Scientist: A phenylalanine on a target helix meets both a phenylalanine and a tyrosine from our nanobody. Both chains are numbered sequentially.
The target is a bacterial ArsR family transcriptional regulator: MLQEDSRTIAETIGARVGLSAAAVQRRIKRLRANGVIAREVAVLDPEAVGVGMTFIVAVEMEHGQRDVLDAFRKQALADAAVQQCYHVTGRTDFVLVVNCRDLSEFDAFTNRMFFDNCEVRHFTTSVVLDRIKAGLTIPLDGG
The starting nanobody is: EVQLVESGGGVVQPGGSLRLSCVASRIDYRLDFVAWYRQTPGNQRDWLATIVLDSITDYADSVKGRFTVSRDNAKNTVYLQMNSLRPEDTALYYCRDYNGNYWGQGTLVTVSS

Predicted starting complex, target first:
């Protein structure tokens, strides 16, 4: 289903830059082969697929030792609700972007990730009310 | 720093109703992402209901249809309306603010004949 979207995206790009879909796809394949494109993902509308809520969670760990931080990284990587996890500077150790179907799933998430983990000192949560801009675009050097 | 204060607990007969309130110690602290929990002795706190702003709500199956969470924006107060109370609803009830992860001290609800 989403694989058809990648062909449609190539056709859209081709129309914007004056190339056929086939020419765009050949150029994309070359960028994959030379490593300029590291990953390709479909960006889903969370509401359309039944993920109704997004949370931004800031996590402060009890201890800053590498093994403690690595254990948290592994736990975050394994949890399907965690869309993004960043190790950051400052008082907060990690910032997570979390997707859940509803508030009850978020409550269960906090239990398994934070309350059942004695190495988490504190966490704070914001509910995302509007995804004003949520792309993964990396600015490229214009030079 | 912020403290939450629950009120409205008490003793009621089965089938009765109570309305719990939750306020912040600082009037400038917005209570806009709040949940209610309850706890019986020797057990973990059970999640009951959550409200975001004044309209986005969710409930545990055990209380859906009997309990209603609401928020008064002008008073910055979160309420839990509890109807059709049962003896198994006897517990210490807590509000929790998710934004800062603050908890109240709890208000006791006893449902007994």
């Amino acid at each position: 289903m989403l694989q058809e979207d990648s062909r449609t995206i190539a056709e859209t790009i081709g129309a914007r830059v004056g190339l056929s879909a086939a020419a765009v796809q050949r150029r994309i394949k070359r960028l994959r082969a030379n490593g300029v494109i590291a990953r390709e993902v479909a960006v889903l509308d969370p509401e359309a697929v039944g993920v109704g809520m997004t949370f931004i969670v800031a996590v402060e760990m009890e201890h800053g030792q590498r093994d403690v931080l690595d254990a948290f990284r592994k736990q975050a990587l394994a949890d399907a609700a965690v869309q993004q996890c960043y190790h950051v500077t400052g008082r907060t150790d990690f910032v997570l972007v979390v997707n859940c179907r509803d508030l009850s799933e978020f409550d269960a998430f906090t239990n398994r990730m934070f309350f059942d983990n004695c190495e988490v000192r504190h966490f704070t949560t914001s509910v995302v009310l509007d995804r004003i801009k949520a792309g993964l675009t990396i600015p490229l050097d214009g030079g | 720093e912020v403290q939450l204060v629950e009120s409205g607990g008490g003793v009621v007969q089965p089938g009765g109703s109570l309305r719990l309130s939750c306020v912040a110690s600082r009037i400038d602290y917005r209570l806009d992402f709040v949940a209610w929990y309850r706890q019986t002795p020797g057990n973990q706190r059970d999640w009951l209901a959550t409200i975001v702003l004044d309209s986005i709500t969710d409930y545990a199956d055990s209380v859906k249809g009997r309990f209603t969470v609401s928020r008064d924006n002008a008073k910055n107060t979160v309420y839990l309306q509890m109807n059709s109370l049962r003896p198994e609803d006897t517990a210490l009830y807590y509000c929790r603010d998710y934004n800062g992860n603050y908890w109240g001290q709890g208000t006791l609800v006893t449902v007994s004949s």

Colleague: That is the target's Phe106, touched by the binder's Phe33 in CDR1 and Tyr98 in CDR3. The site also includes the target's helical Leu103 and Phe115 and a strand spanning His122 to Val127. All structures and binding effects here are computed, not measured.

Scientist: Taking the starting design as the baseline, is alanine in place of Val52, with asparagine in place of Tyr98, likely to hurt binding?

Colleague: Yes, it is predicted to hurt. Val52, in CDR2, rests against the target's Leu103 and Val127. Tyr98 hydrogen-bonds to the target's Asp107 and pairs backbones with its Thr125. Both replacements are smaller and may lose packing, but the candidate has no reliable pose to check.

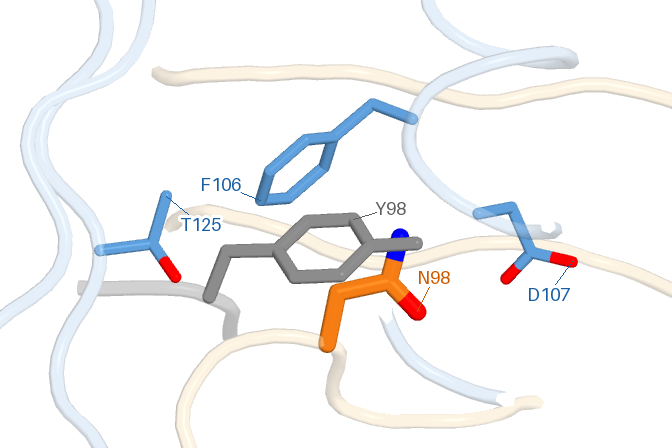
Asparagine in place of Tyr98 near Phe106, Asp107 and Thr125, with the old side chain gray, the new orange and target residues blue. Each close-up shows one of several predicted models, with close polar atoms joined by dashes; the discussion ignores those that don't recur across predictions.

Scientist: Would arginine in place of Phe33, with glutamate in place of Asn99, disrupt binding?

Colleague: Yes, predicted binding weakens. Phe33 sits among the target's Phe55, Leu103, Phe106, Thr125 and Val127, while CDR3's Asn99 only brushes the strand. That largely nonpolar patch could suit a charge poorly, though the placement is uncertain and neither edit is isolated.

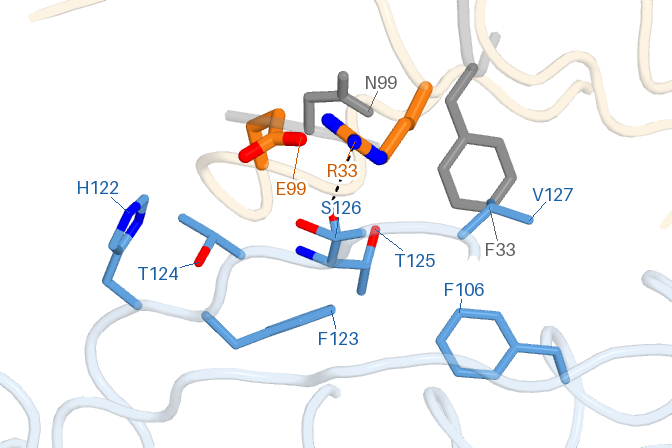
Arginine in place of Phe33 and glutamate in place of Asn99, with target Phe106 and His122 through Val127.

Scientist: With serine in place of Gly100, is binding tightened or loosened?

Colleague: Seemingly neither, in the prediction. This CDR3 glycine grazes the target's His122 and Thr124. Serine's backbone hydrogen-bonds to His122, and the binder's Tyr102 settles against that histidine, without evident benefit. The baseline stays.

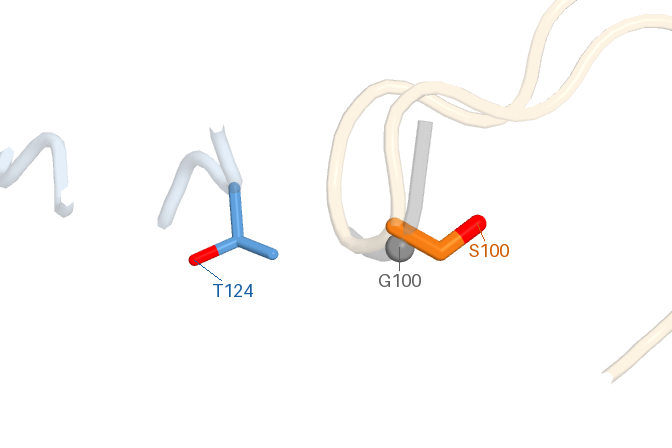
Serine in place of Gly100, with target Thr124.

Scientist: Good or bad for binding: histidine in place of Asn99?

Colleague: Neither, as modelled. Light contact with the target's Thr124 and Thr125 gives way to hydrogen bonds with Thr125's backbone. These may only repay the cost of displacing water, and the edit is not kept.

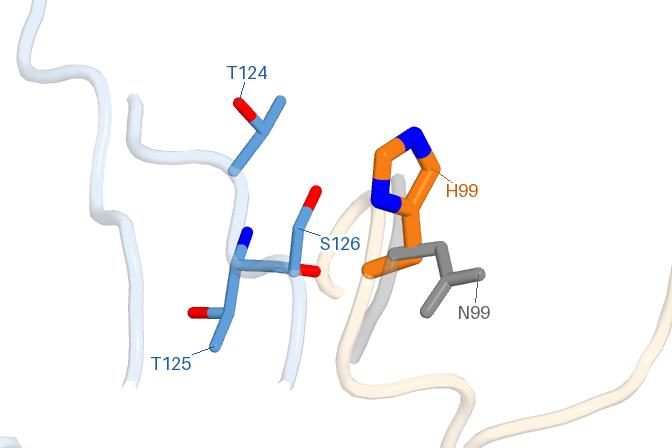
Histidine in place of Asn99, with target Thr124, Thr125 and Ser126.

Scientist: How does tyrosine in place of Phe33 affect the favourability of binding?

Colleague: The computed favourability goes down. The edit adds just a hydroxyl, yet no trustworthy pose emerges. I infer that the patch around the target's Phe55, Phe106 and Val127 lacks either room or a partner for it.

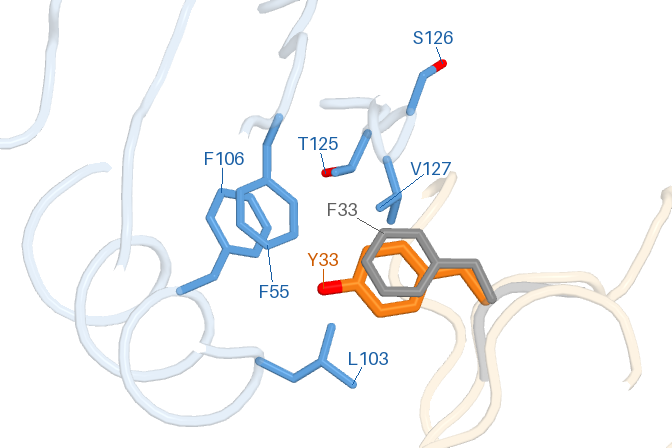
Tyrosine in place of Phe33, with target Phe55, Phe106 and Val127.

Scientist: Explain what tyrosine in place of Phe33 does together with methionine in place of Thr50.

Colleague: The pair impairs predicted binding. Thr50, in CDR2, leans on the target's Leu103. Methionine offers more nonpolar surface but does not rescue the tyrosine, and its contacts remain unresolved.

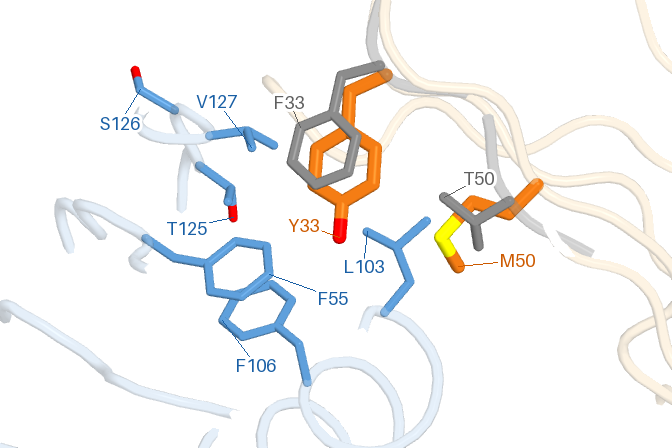
Tyrosine in place of Phe33 and methionine in place of Thr50, with target Phe55, Leu103 and Phe106.

Scientist: Is glycine in place of Val52, with phenylalanine in place of Tyr98, likely to hurt?

Colleague: Yes, the prediction is weaker binding. Glycine removes the side chain touching the target's Leu103 and Val127, and phenylalanine lacks the hydroxyl available to its Asp107. With no dependable pose, I cannot apportion the loss.

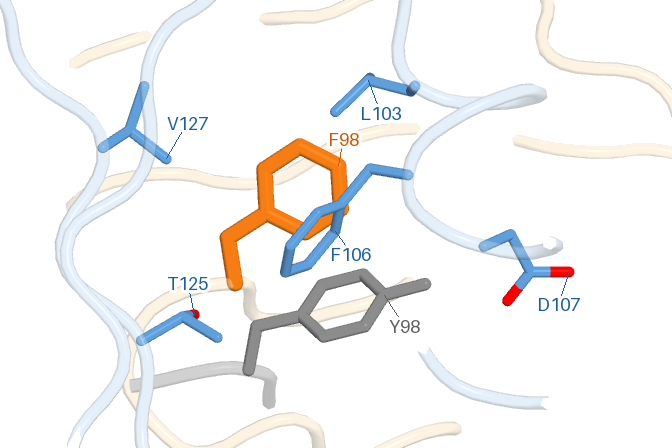
Phenylalanine in place of Tyr98, with target Phe106, Asp107 and Thr125.

Scientist: Would isoleucine in place of Asn101 disrupt binding?

Colleague: No, it greatly enhances predicted binding and becomes the baseline. In CDR3, asparagine lies against the target's Phe123, whereas isoleucine lies against its His122. The binder's Arg96 now touches Phe123 and hydrogen-bonds to its backbone, so the loop may sit better along the strand. The gain comes although the binder's Tyr37 and Tyr98 lose contacts with the target's Asp107, and Phe33 with its Leu103.

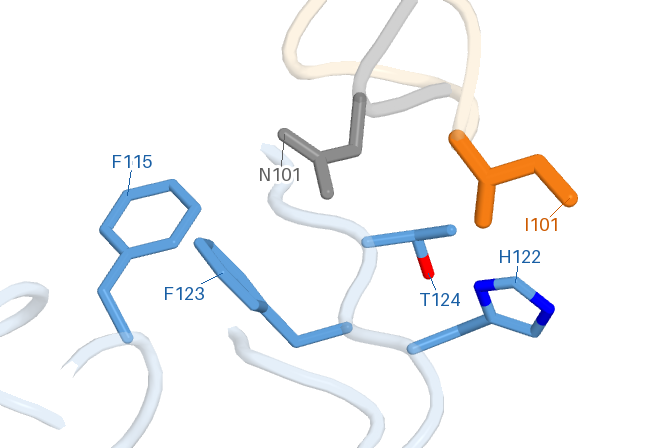
Isoleucine in place of Asn101, with target Phe115, His122 and Phe123.

Scientist: With phenylalanine in place of Val52, is binding tightened or loosened?

Colleague: Loosened, going by the model. The ring keeps the target's Val127 but trades Leu103 for Leu129, which the binder's Leu53 stops touching. Arg96 leaves the target's Phe123 for a salt bridge with Asp107. The bulk seems to shift the binder unfavourably.

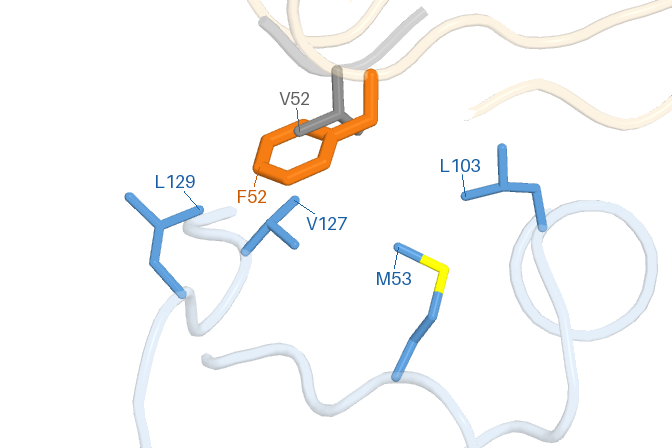
Phenylalanine in place of Val52, with target Leu103, Val127 and Leu129.

Scientist: Good or bad for binding: isoleucine in place of both Val52 and Asp58?

Colleague: Very bad, by prediction. Asp58, in CDR2, touches the target's Leu103 and hydrogen-bonds to its Ser104 backbone. Isoleucine removes a like charge near the target's Asp102, but its side chain cannot make that bond. Crowding at position 52 could also contribute, though no convincing pose is available.

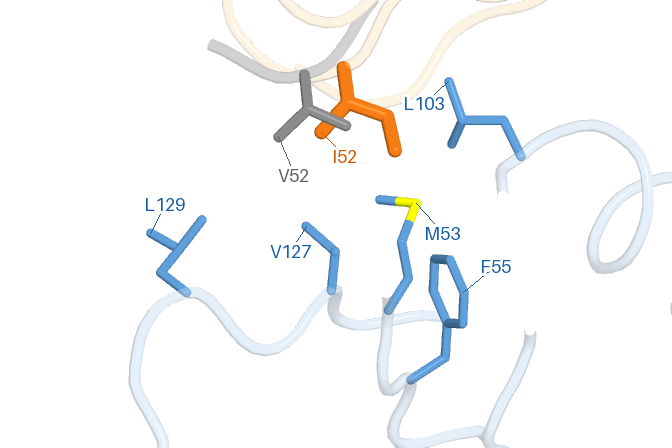
Isoleucine in place of Val52, with target Leu103, Val127 and Leu129.

Scientist: How does glutamate in place of Asp58 affect the favourability of binding?

Colleague: It goes down in the calculation. Glutamate adds hydrogen bonds with the target's Leu103 and Ser104, but presses against the like-charged Asp102. Meanwhile the binder's Arg96 loses the target's Phe123, and Ile101 loses its His122. The longer side chain may gain locally at CDR3's expense.

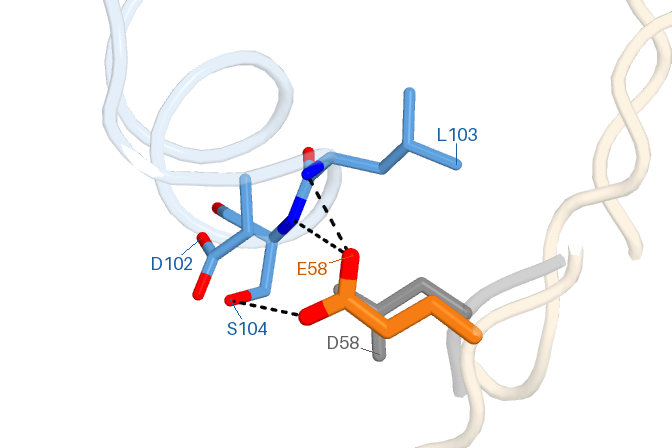
Glutamate in place of Asp58, with target Asp102, Leu103 and Ser104.

Scientist: Explain what valine in place of Ile56, with alanine in place of Tyr98, does.

Colleague: It severely impairs predicted binding. Ile56, in CDR2, only skims the target's Met53 and Leu103, while Tyr98's ring covers its Phe106. I suspect the missing ring, but the edits come together and the pose is unreliable.

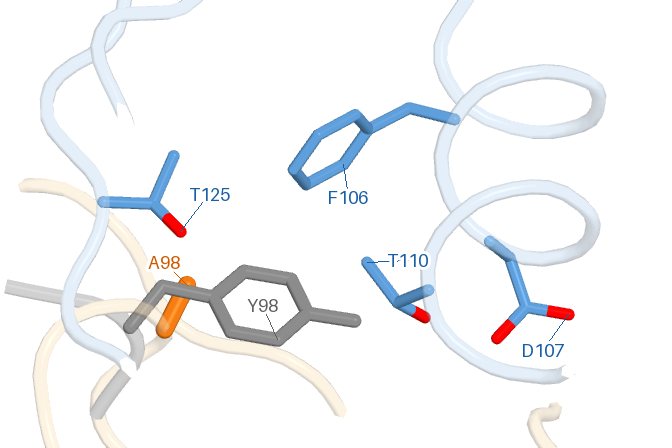
Alanine in place of Tyr98, laid onto the earlier design's pose, with target Phe106, Asp107 and Thr125.

Scientist: Is leucine in place of Val52, with phenylalanine in place of Tyr98, likely to hurt?

Colleague: Yes, a large loss is predicted, with no clear pose. Leucine may fit poorly against the target's Leu103 and Val127. Phenylalanine keeps a ring for its Phe106, and this baseline already lacks Tyr98's bond to Asp107, so known contacts do not explain a loss that large.

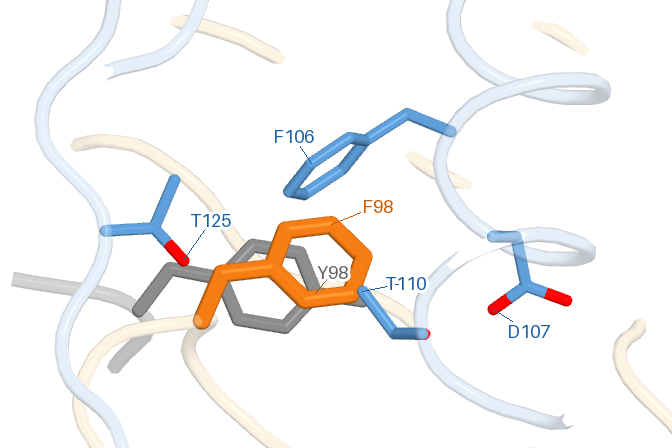
Phenylalanine in place of Tyr98, with target Phe106, Asp107, Thr110 and Thr125.

Scientist: Would tryptophan in place of Arg96, with serine in place of Gly100, disrupt binding?

Colleague: No, predicted binding improves, and both edits enter the baseline. Tryptophan gives up arginine's backbone hydrogen bond to the target's Phe123 but still meets Phe115 and Phe123, and the binder's Tyr98 gains packing on the target's Thr125. Serine, like glycine, hardly touches the strand. An aromatic ring plausibly suits those phenylalanines, although tryptophan is not tested alone.

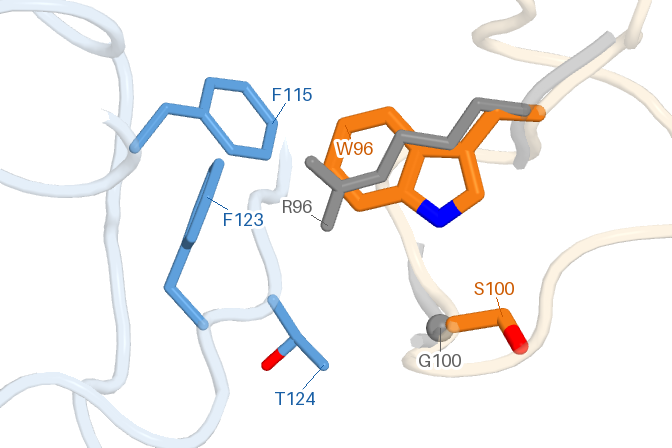
Tryptophan in place of Arg96 and serine in place of Gly100, with target Phe115, Phe123 and Thr124.

Scientist: With tryptophan in place of Thr50 and serine in place of Asp58, is binding tightened or loosened?

Colleague: Greatly loosened, the model suggests. Tryptophan reaches beyond the target's Leu103 to Met53, Phe55 and Phe106. However, serine drops the hydrogen bond to the target's Ser104, and the binder's framework Trp47 loses Ser104 too. Crowding, the lost bond or both could outweigh the extra packing.

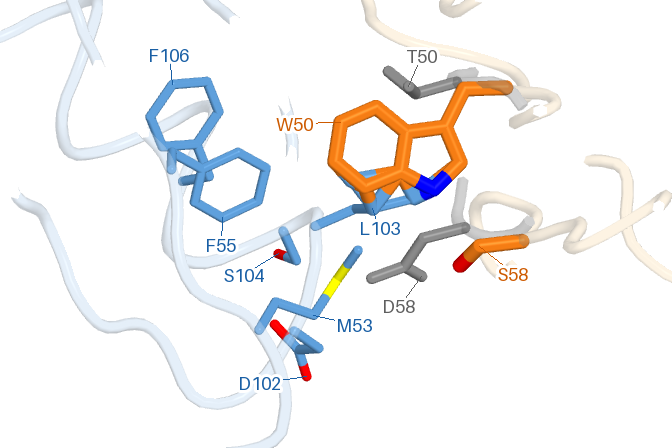
Tryptophan in place of Thr50 and serine in place of Asp58, with target Phe55, Leu103, Ser104 and Phe106.

Scientist: Good or bad for binding: histidine in place of Tyr98, with aspartate in place of Ile101?

Colleague: Neither, as predicted, so the baseline stands. Histidine keeps the target's Phe106 and the backbone pairing with Thr125, though not the packing on Thr125. Aspartate replaces packing on the target's His122 with hydrogen bonds to it and to Phe123's backbone, and also touches Phe123. Both positions apparently admit polar alternatives, unless the effects cancel.

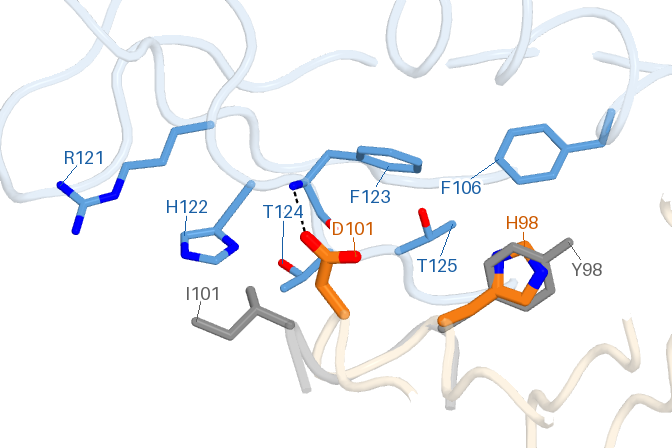
Histidine in place of Tyr98 and aspartate in place of Ile101, with target Phe106, His122, Phe123 and Thr125.

Scientist: Which design comes out best overall?

Colleague: The one carrying Trp96, Ser100 and Ile101. Its predicted binding is far better than the start's, with moderate confidence in the interface.
Its sequence is: EVQLVESGGGVVQPGGSLRLSCVASRIDYRLDFVAWYRQTPGNQRDWLATIVLDSITDYADSVKGRFTVSRDNAKNTVYLQMNSLRPEDTALYYCWDYNSIYWGQGTLVTVSS

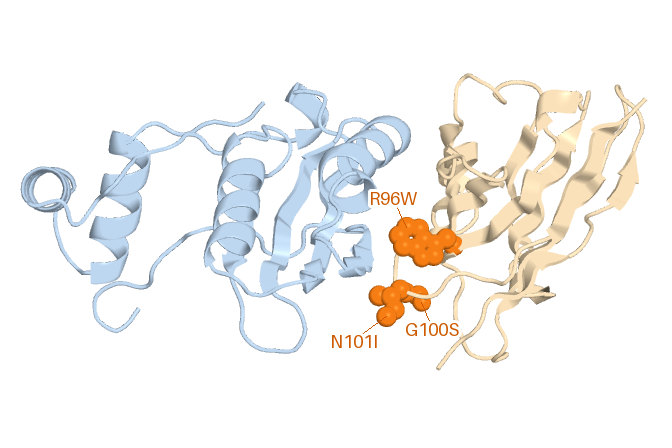
The whole final complex, target pale blue and binder pale orange, with side chains differing from the start as orange spheres.

Scientist: What does this target want from a binder?

Colleague: The predictions favor nonpolar packing beside a backbone pairing. Keep the binder's Phe33 against the target's Phe55, Phe106 and Val127, with compact Thr50 and Val52 against its Leu103. Keep a ring at binder position 98 on the target's Phe106, with the backbone paired to Thr125. Tyrosine serves, as does histidine alongside Asp101.

They also favor the binder's Trp96 against the target's Phe115 and Phe123, a side chain at position 101 that engages the target's His122, and the short Asp58 bonded to its Ser104 backbone. Avoid a hydroxyl at binder position 33, a bulky ring at 52 and a longer acid at 58, and do not assume that extra contacts mean tighter predicted binding.